Side-chain substitutions in an antibody Fv modelled against a death domain-containing protein

The target was a death domain-containing protein from Araneoidea: MASYFIYIHQLPFQPRRELCRILDADTRWEELGGIHMDYDVKTLTLIGQVLQRDKSPTWELLNKYSEQNGTIKRLFVMLARMDHQRAMSVLKPYVEE

The starting Fv, numbered sequentially along each chain, was: VH: QVQLQESGPGLVKPSETLSLTCTVSGFSRQSYNVHWVRQAPGKGLEWLGVIQLNGKTYYNTPFTSRLTISVDTSKNQFSLKLSSVTAADTAVYYCAREDNDPLAHWGQGTLVTVSS VL: EIVLTQSPDFQSVTPKEKVTITCRASQSVYFFLHWYQQKPDQSPKLLIKHAKKLQSGIPSRFSGSGSGTDFTLTINSLEAEDAATYYCQQDLDEISTFGQGTKLEIK

In silico complex, binder last:
Amino acid sequence: MASYFIYIHQLPFQPRRELCRILDADTRWEELGGIHMDYDVKTLTLIGQVLQRDKSPTWELLNKYSEQNGTIKRLFVMLARMDHQRAMSVLKPYVEE
Amino acid sequence: QVQLQESGPGLVKPSETLSLTCTVSGFSRQSYNVHWVRQAPGKGLEWLGVIQLNGKTYYNTPFTSRLTISVDTSKNQFSLKLSSVTAADTAVYYCAREDNDPLAHWGQGTLVTVSS
Amino acid sequence: EIVLTQSPDFQSVTPKEKVTITCRASQSVYFFLHWYQQKPDQSPKLLIKHAKKLQSGIPSRFSGSGSGTDFTLTINSLEAEDAATYYCQQDLDEISTFGQGTKLEIK
């Protein structure tokens, strides 16, 4: 069964889209990127500018983290440290398996 | 089926460098990480460090100045070097593989004795 | 560093009894806690991953519970072949740690 979900690029579209909706709406993608992924203010500013093109800042943040071989487990742990229960629930099925 | 085998000298003199090799065989569809774990006689398991296939390493804090883990991906060989050894480094050394599960695949272990 | 403290260090038990081993983490590891069995002169064997998920081929008398900082391994009806040392391991981040171990012996 090809259902192993290790890296962020392996996350299916629907949970990824839902995660983006959540973190875009509450703007906590900035905390995720700046505090937990250690991106600097310049990088976060550039990511945030995608809103001007009707694009998701969270989607772009996840793309950047994925380029660094970011894992779904690491992302889940970061969200847990933010106490972000709603976002954690989206990822939990893909980490427990 | 995945197999791991540790090899290296069984006796190392104090102050010298302990050097071990782990050979990983078997088919793998996904990237994997190789961990090193040791166990002093009569003692518990001590996690030493991990290396990813891209060469990135993470070491247990007490070992950061003495431990080097490396990989030769063309041979699926992983190396451990522990410098400046003392009798406290006498242990069975294991390599273990992480892919989707935590450490589900272990080598049989090799005893290294540090003695003059 | 995340320290895992197991209890008890040693337990002598009669076959068919229920055995409970605990593992306490110095900070939350969520569900990233795993249990291993090691018999004399053997490599460790993974029993349970992610606190509760029994590995394939492991007898159903083994179970795990807990999350956060407090975890339990239970052997519901001890068999003679279960005499071994049991370890918990956390892998929350890239740096992992093991508990000190719990040795089970048969009375």

All structures and binding outcomes described here were computed, and none was measured.

For the first variant, light Asp93→His, the predicted strength of binding fell sharply. In the parent, this CDR-L3 aspartate formed salt bridges with target Arg74 and Arg81, whereas the variant could not be placed reliably on the target. A largely neutral histidine presumably could not replace the negative charge beside these arginines.

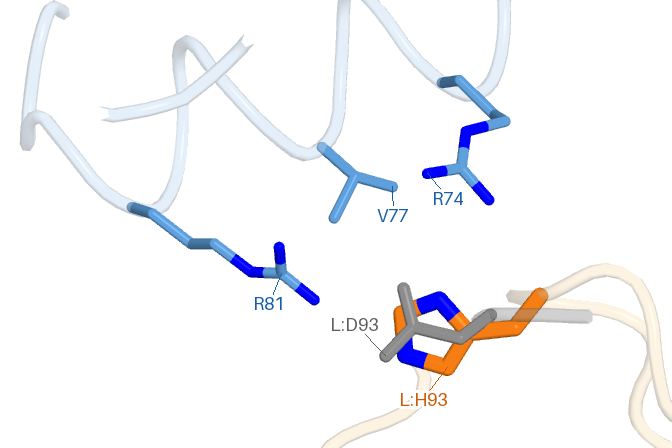
Light Asp93→His near target Arg74, Val77 and Arg81, with the old side chain in gray, the new one in orange and target residues in blue. Each close-up shows one of several predicted models, with close polar atoms joined by dashes; a bond that most other predictions lack is treated as absent in the text.

Predicted affinity for light Tyr30→Leu/Asp93→His was severely compromised. Light Tyr30, in CDR-L1, had rested against target Ala80, and light Asp93 had paired with the target arginines, but no dependable complex emerged for the variant. Because the histidine alone had been so damaging, the leucine could not be judged.

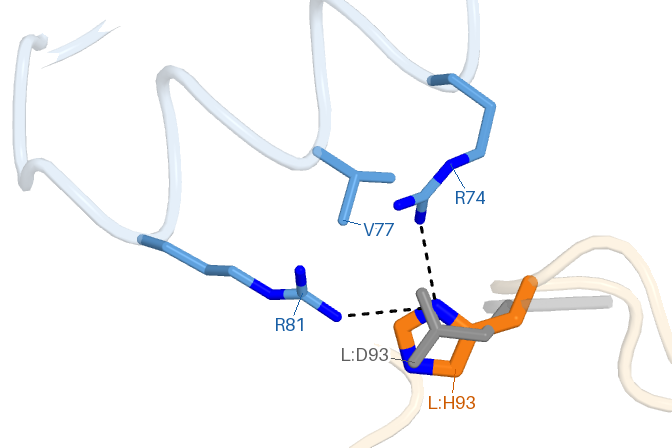
Light Asp93→His with target Arg74, Val77 and Arg81.

When light Tyr30→Trp was introduced into the parent, modelled binding declined. The tryptophan kept the contact with target Ala80 and also reached target Met88. The contacts therefore did not explain the decline, although they showed that touching more of the target need not help.

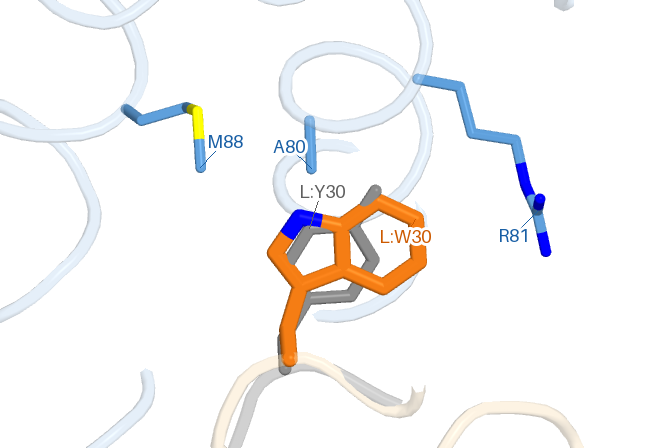
Light Tyr30→Trp with target Ala80, Arg81 and Met88.

For heavy Asn100→Val/light Phe32→Tyr, the computed strength of binding shrank greatly. Heavy Asn100, in CDR-H3, had lain against target Tyr4, and light Phe32, in CDR-L1, against target Lys73, Phe76, Val77 and Val95. The variant had no well-defined binding mode. A hydroxyl may have been unwelcome in the largely nonpolar site around light Phe32, but the effects of the two mutations could not be separated.

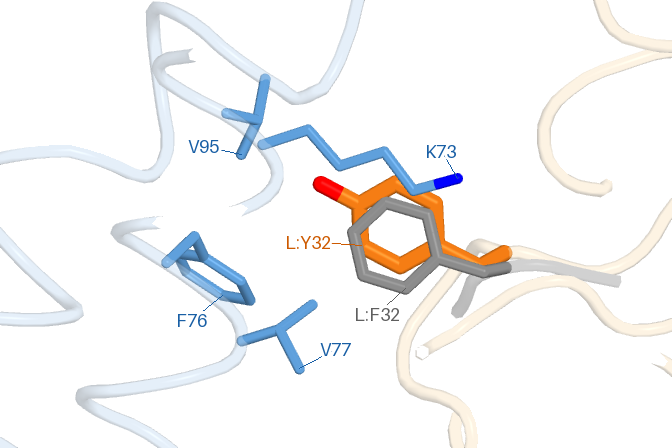
Light Phe32→Tyr with target Lys73, Phe76, Val77 and Val95.

Expected affinity for light Lys49→Tyr was essentially unaltered. Neither side chain made a persistent contact with the target from this framework position, which probably explained the tolerance. The parent was retained.

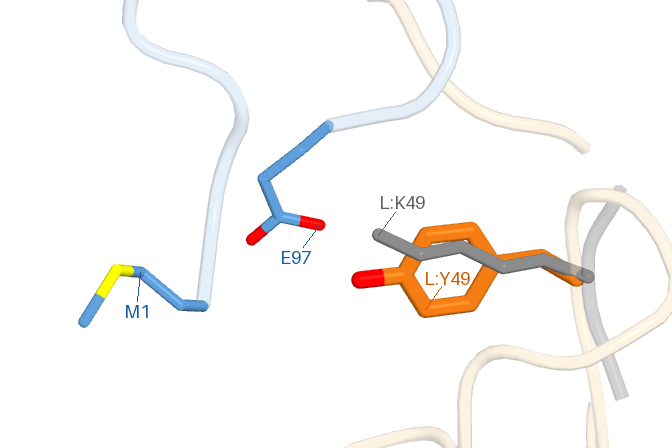
Light Lys49→Tyr with target Met1 and Glu97.

With light Phe32→Leu/Leu92→Gln in the parent, predicted binding declined steeply. Light Phe32 and the CDR-L3 residue Leu92 had both touched target Val77, and without them the placement of the Fv became uncertain. Either the loss of the aromatic ring or the arrival of a polar amide could have disrupted this hydrophobic packing.

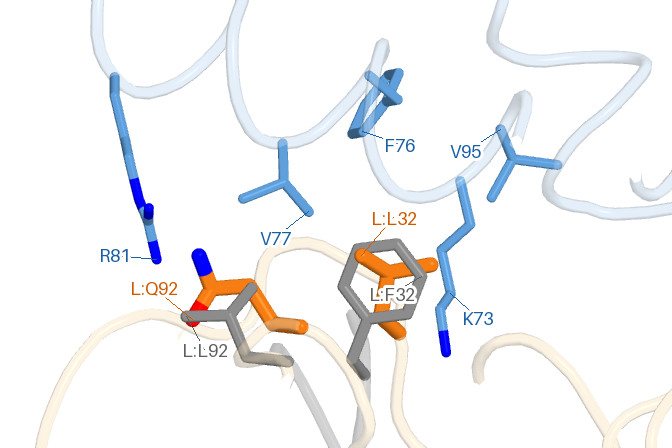
Light Phe32→Leu/Leu92→Gln with target Lys73, Phe76, Val77, Arg81 and Val95.

For light Leu92→Val, the predicted strength of binding grew, and this variant became the parent. Valine contacted target Val77 just as leucine had. The shorter, β-branched side chain may have fitted the helix surface more comfortably while remaining nonpolar, although the contacts themselves revealed no difference.

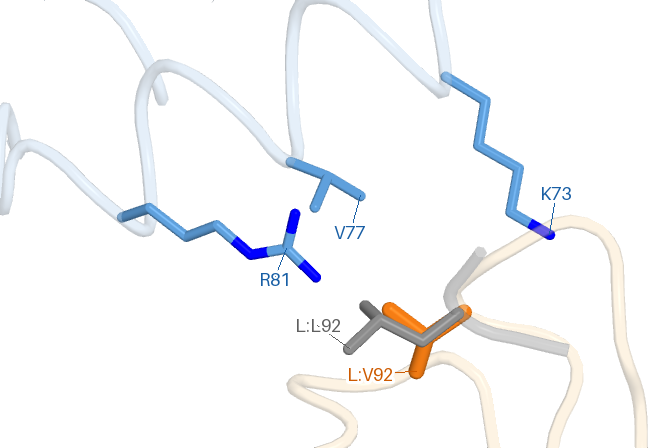
Light Leu92→Val with target Lys73, Val77 and Arg81.

Modelled affinity for light Phe31→Trp was greatly reduced. The CDR-L1 phenylalanine had nestled among target Phe76, Lys92, Val95 and Glu96, whereas tryptophan retained only Phe76. Heavy Asn100 also lost its contact with target Tyr4, suggesting that the larger ring did not fit and shifted the Fv as a whole.

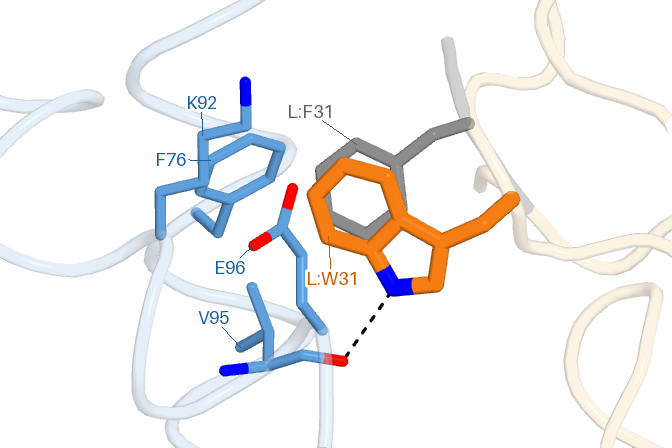
Light Phe31→Trp with target Phe76, Lys92, Val95 and Glu96.

When light His50→Ala was introduced, computed binding dropped markedly. The CDR-L2 histidine had lain against target Glu96 and hydrogen-bonded to its backbone. The variant gave no trustworthy bound structure, plausibly because a methyl group offered neither the reach nor the hydrogen bond.

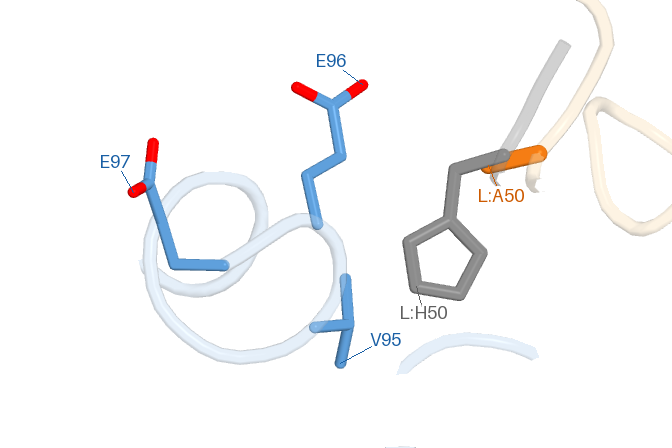
Light His50→Ala with target Val95, Glu96 and Glu97.

For light Tyr30→Asp, the expected strength of binding fell far below that of the parent. Tyrosine had covered target Ala80, but with aspartate the complex was poorly defined. A carboxylate is costly to remove from water and was probably ill suited to this nonpolar surface.

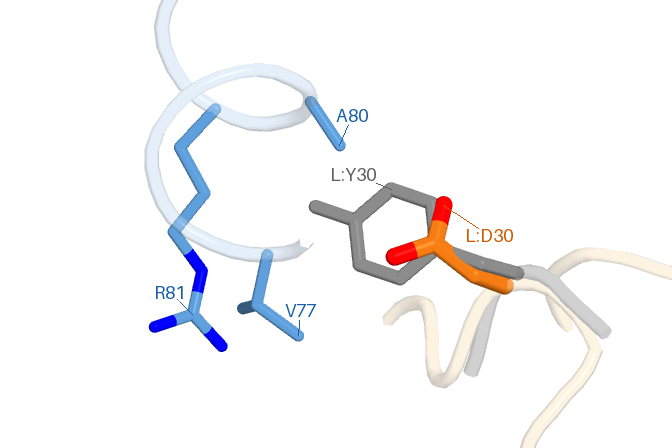
Light Tyr30→Asp with target Val77, Ala80 and Arg81.

Predicted affinity for heavy Asn54→Asp/Asn100→Pro was improved, and both mutations were carried forward. Heavy position 54, in CDR-H2, only grazed target Asn69 before and after, while the proline took over the packing against target Tyr4. Proline rings often sit well on aromatic side chains and can stiffen a loop, but this variant alone could not assign the gain to either mutation.

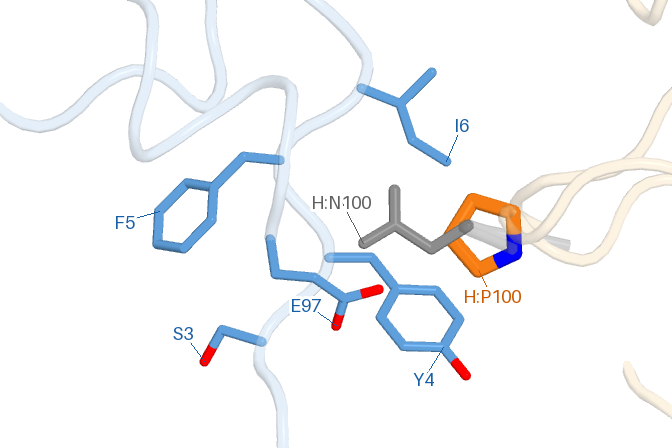
Heavy Asn100→Pro with target Ser3, Tyr4, Phe5, Ile6 and Glu97.

When the reversion heavy Pro100→Asn was made in the new parent, modelled binding declined. The asparagine touched target Ile6 instead of Tyr4. Since heavy Asp54 remained, this comparison isolated a benefit of the proline, perhaps from holding CDR-H3 against target Tyr4.

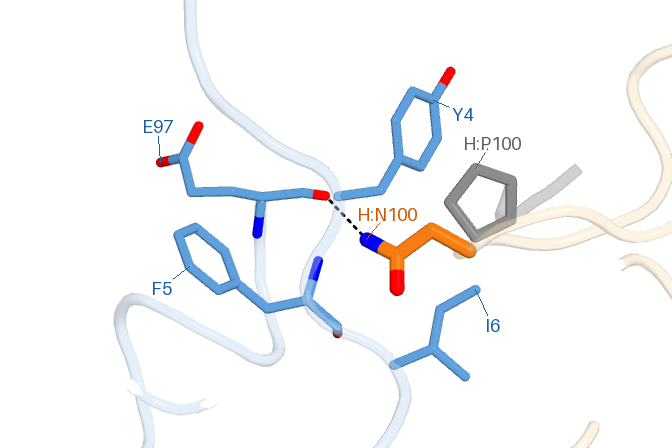
Heavy Pro100→Asn with target Tyr4, Phe5, Ile6 and Glu97.

For heavy Lys56→Asn/light Phe31→Asn, the computed strength of binding shrank drastically. Heavy Lys56, in CDR-H2, had merely brushed target Gln68, whereas light Phe31 had engaged target Phe76, Lys92, Val95 and Glu96. The variant could not be positioned with confidence. Loss of the aromatic ring seemed the likelier cause, though neither mutation was tested alone.

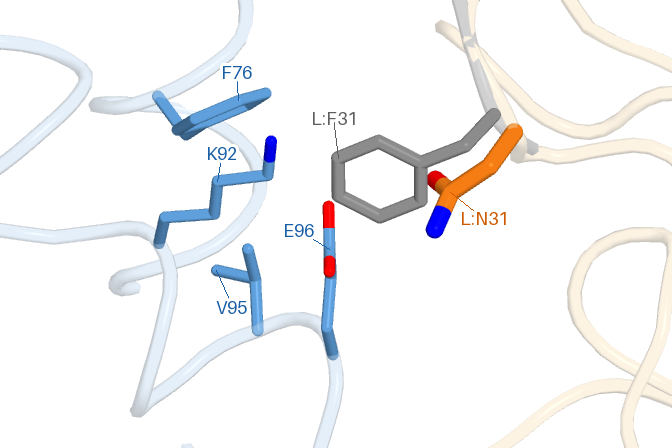
Light Phe31→Asn with target Phe76, Lys92, Val95 and Glu96.

Expected affinity for light Asp93→Glu was compromised. Glutamate preserved the salt bridges with target Arg74 and Arg81, so no lost contact accounted for the result. Its additional methylene may have brought extra flexibility or a less favorable geometry.

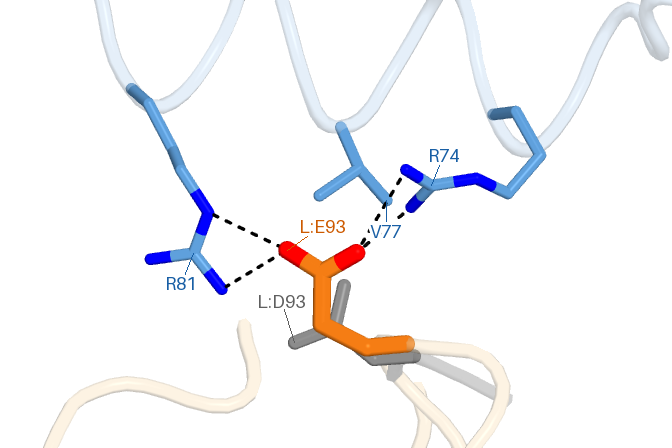
Light Asp93→Glu with target Arg74, Val77 and Arg81.

On introducing light Phe32→Val, predicted binding declined severely. The ring had spanned target Lys73, Phe76, Val77 and Val95, and no reliable arrangement was found with valine in its place. Hydrophobic character alone appeared insufficient, with the site probably requiring the size and flat shape of phenylalanine.

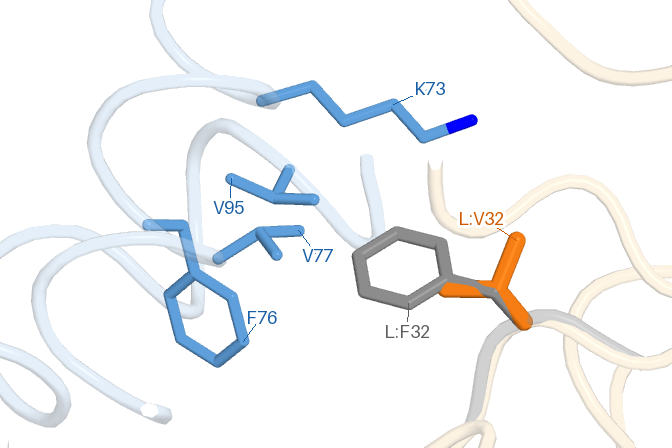
Light Phe32→Val, superimposed on the pose of the parent, with target Lys73, Phe76, Val77 and Val95.

For heavy Pro100→Ile/light Asp93→Trp, the modelled strength of binding was much diminished. The mutations removed both the proline against target Tyr4 and the charge paired with target Arg74 and Arg81, leaving the binding mode unresolved. Both positions had been sensitive to single mutations, so either could have contributed.

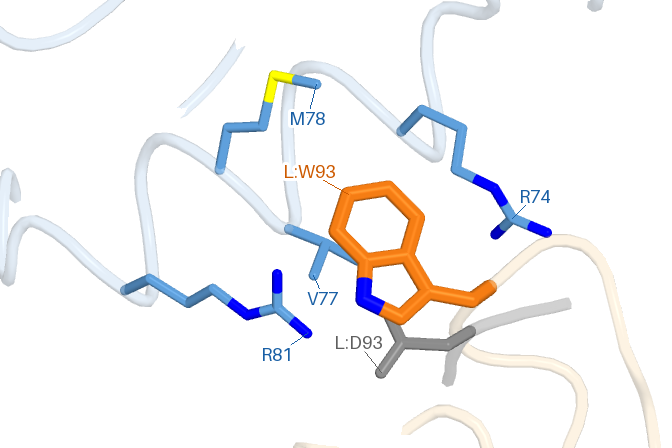
Light Asp93→Trp with target Arg74, Val77, Met78 and Arg81.

Computed affinity for light Tyr30→Ile was improved, and the variant became the parent. Isoleucine kept the contact with target Ala80 and added one with target Val77. Together with the tryptophan and aspartate variants, this suggested that the helix face preferred a compact nonpolar side chain to a large ring or a negative charge.

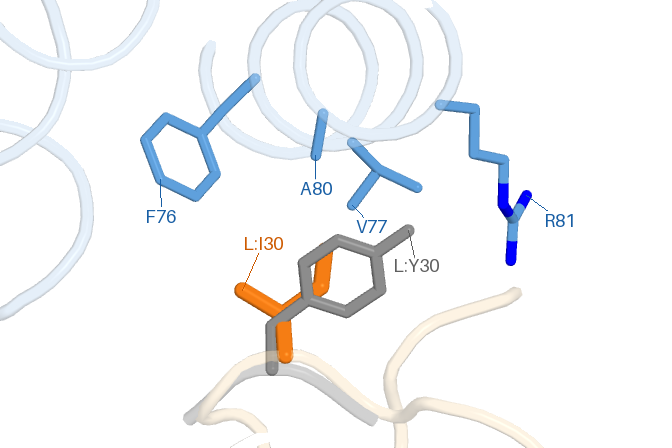
Light Tyr30→Ile with target Phe76, Val77, Ala80 and Arg81.

When heavy Arg29→Val/light Asp93→Glu was introduced, predicted binding declined. In the parent, heavy Arg29 of CDR-H1 lay against target Tyr4 and hydrogen-bonded to it, whereas valine made no lasting contact. Light Glu93 kept the salt bridges with target Arg74 and Arg81, light Ser28 gained a backbone hydrogen bond with target Arg81, and light Ile30 reached target Phe76. These additions evidently did not compensate. Because the glutamate had been unfavorable on its own, the cost of losing heavy Arg29 remained uncertain.

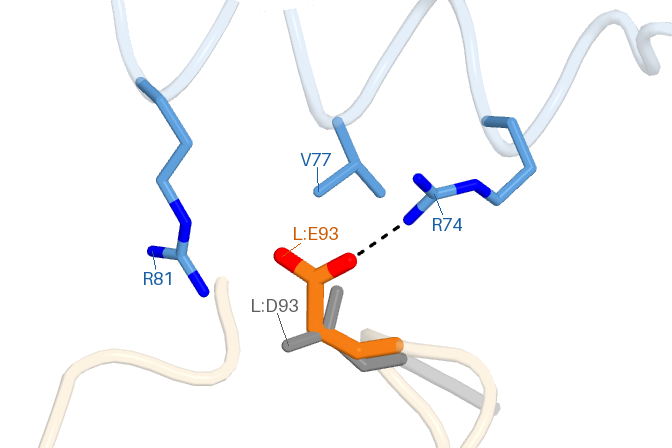
Light Asp93→Glu with target Arg74, Val77 and Arg81.

The best design overall combined heavy Asn54→Asp/Asn100→Pro with light Tyr30→Ile/Leu92→Val: VH: QVQLQESGPGLVKPSETLSLTCTVSGFSRQSYNVHWVRQAPGKGLEWLGVIQLDGKTYYNTPFTSRLTISVDTSKNQFSLKLSSVTAADTAVYYCAREDPDPLAHWGQGTLVTVSS VL: EIVLTQSPDFQSVTPKEKVTITCRASQSVIFFLHWYQQKPDQSPKLLIKHAKKLQSGIPSRFSGSGSGTDFTLTINSLEAEDAATYYCQQDVDEISTFGQGTKLEIK

It was predicted to bind far better than the starting Fv. Its interface was modelled with confidence and included a hydrogen bond between heavy Asp54 and target Asn69.

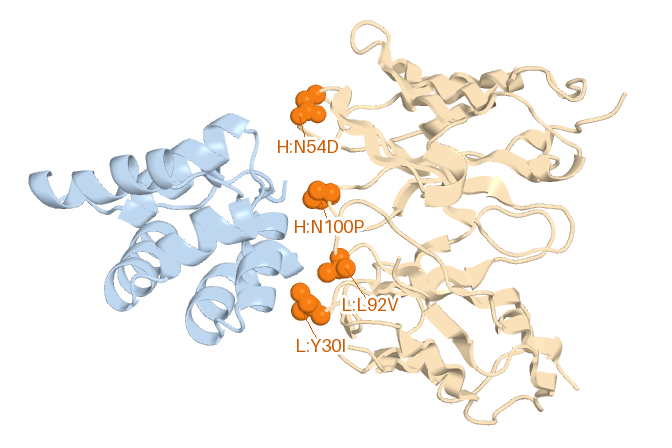
The whole final complex, with the target in pale blue, the Fv in pale orange and the side chains that differ from the start as orange spheres.

Taken together, the predictions favored an interface carried mainly by the light chain, with closely fitted nonpolar residues on the target helices and acidic residues beside them. Light Phe31 and Phe32 covered the surface around target Phe76 and Val95, while compact, branched side chains at light positions 30 and 92 met target Val77, the former also reaching Ala80. Light Asp91 paired with target Lys73 and light Glu94 with target Arg74, although neither was varied. At light position 93, aspartate suited target Arg74 and Arg81 better than glutamate, and light His50 supplied a hydrogen bond to the backbone of target Glu96. On the heavy chain, proline was favored at position 100 against target Tyr4, accompanied by hydrogen bonds from heavy Arg29 and Asp54 whose separate value was not established. The predictions argued against removing the charge at light position 93, enlarging light Phe31, shrinking light Phe32 or His50, and placing an acid or a bulkier ring at light position 30.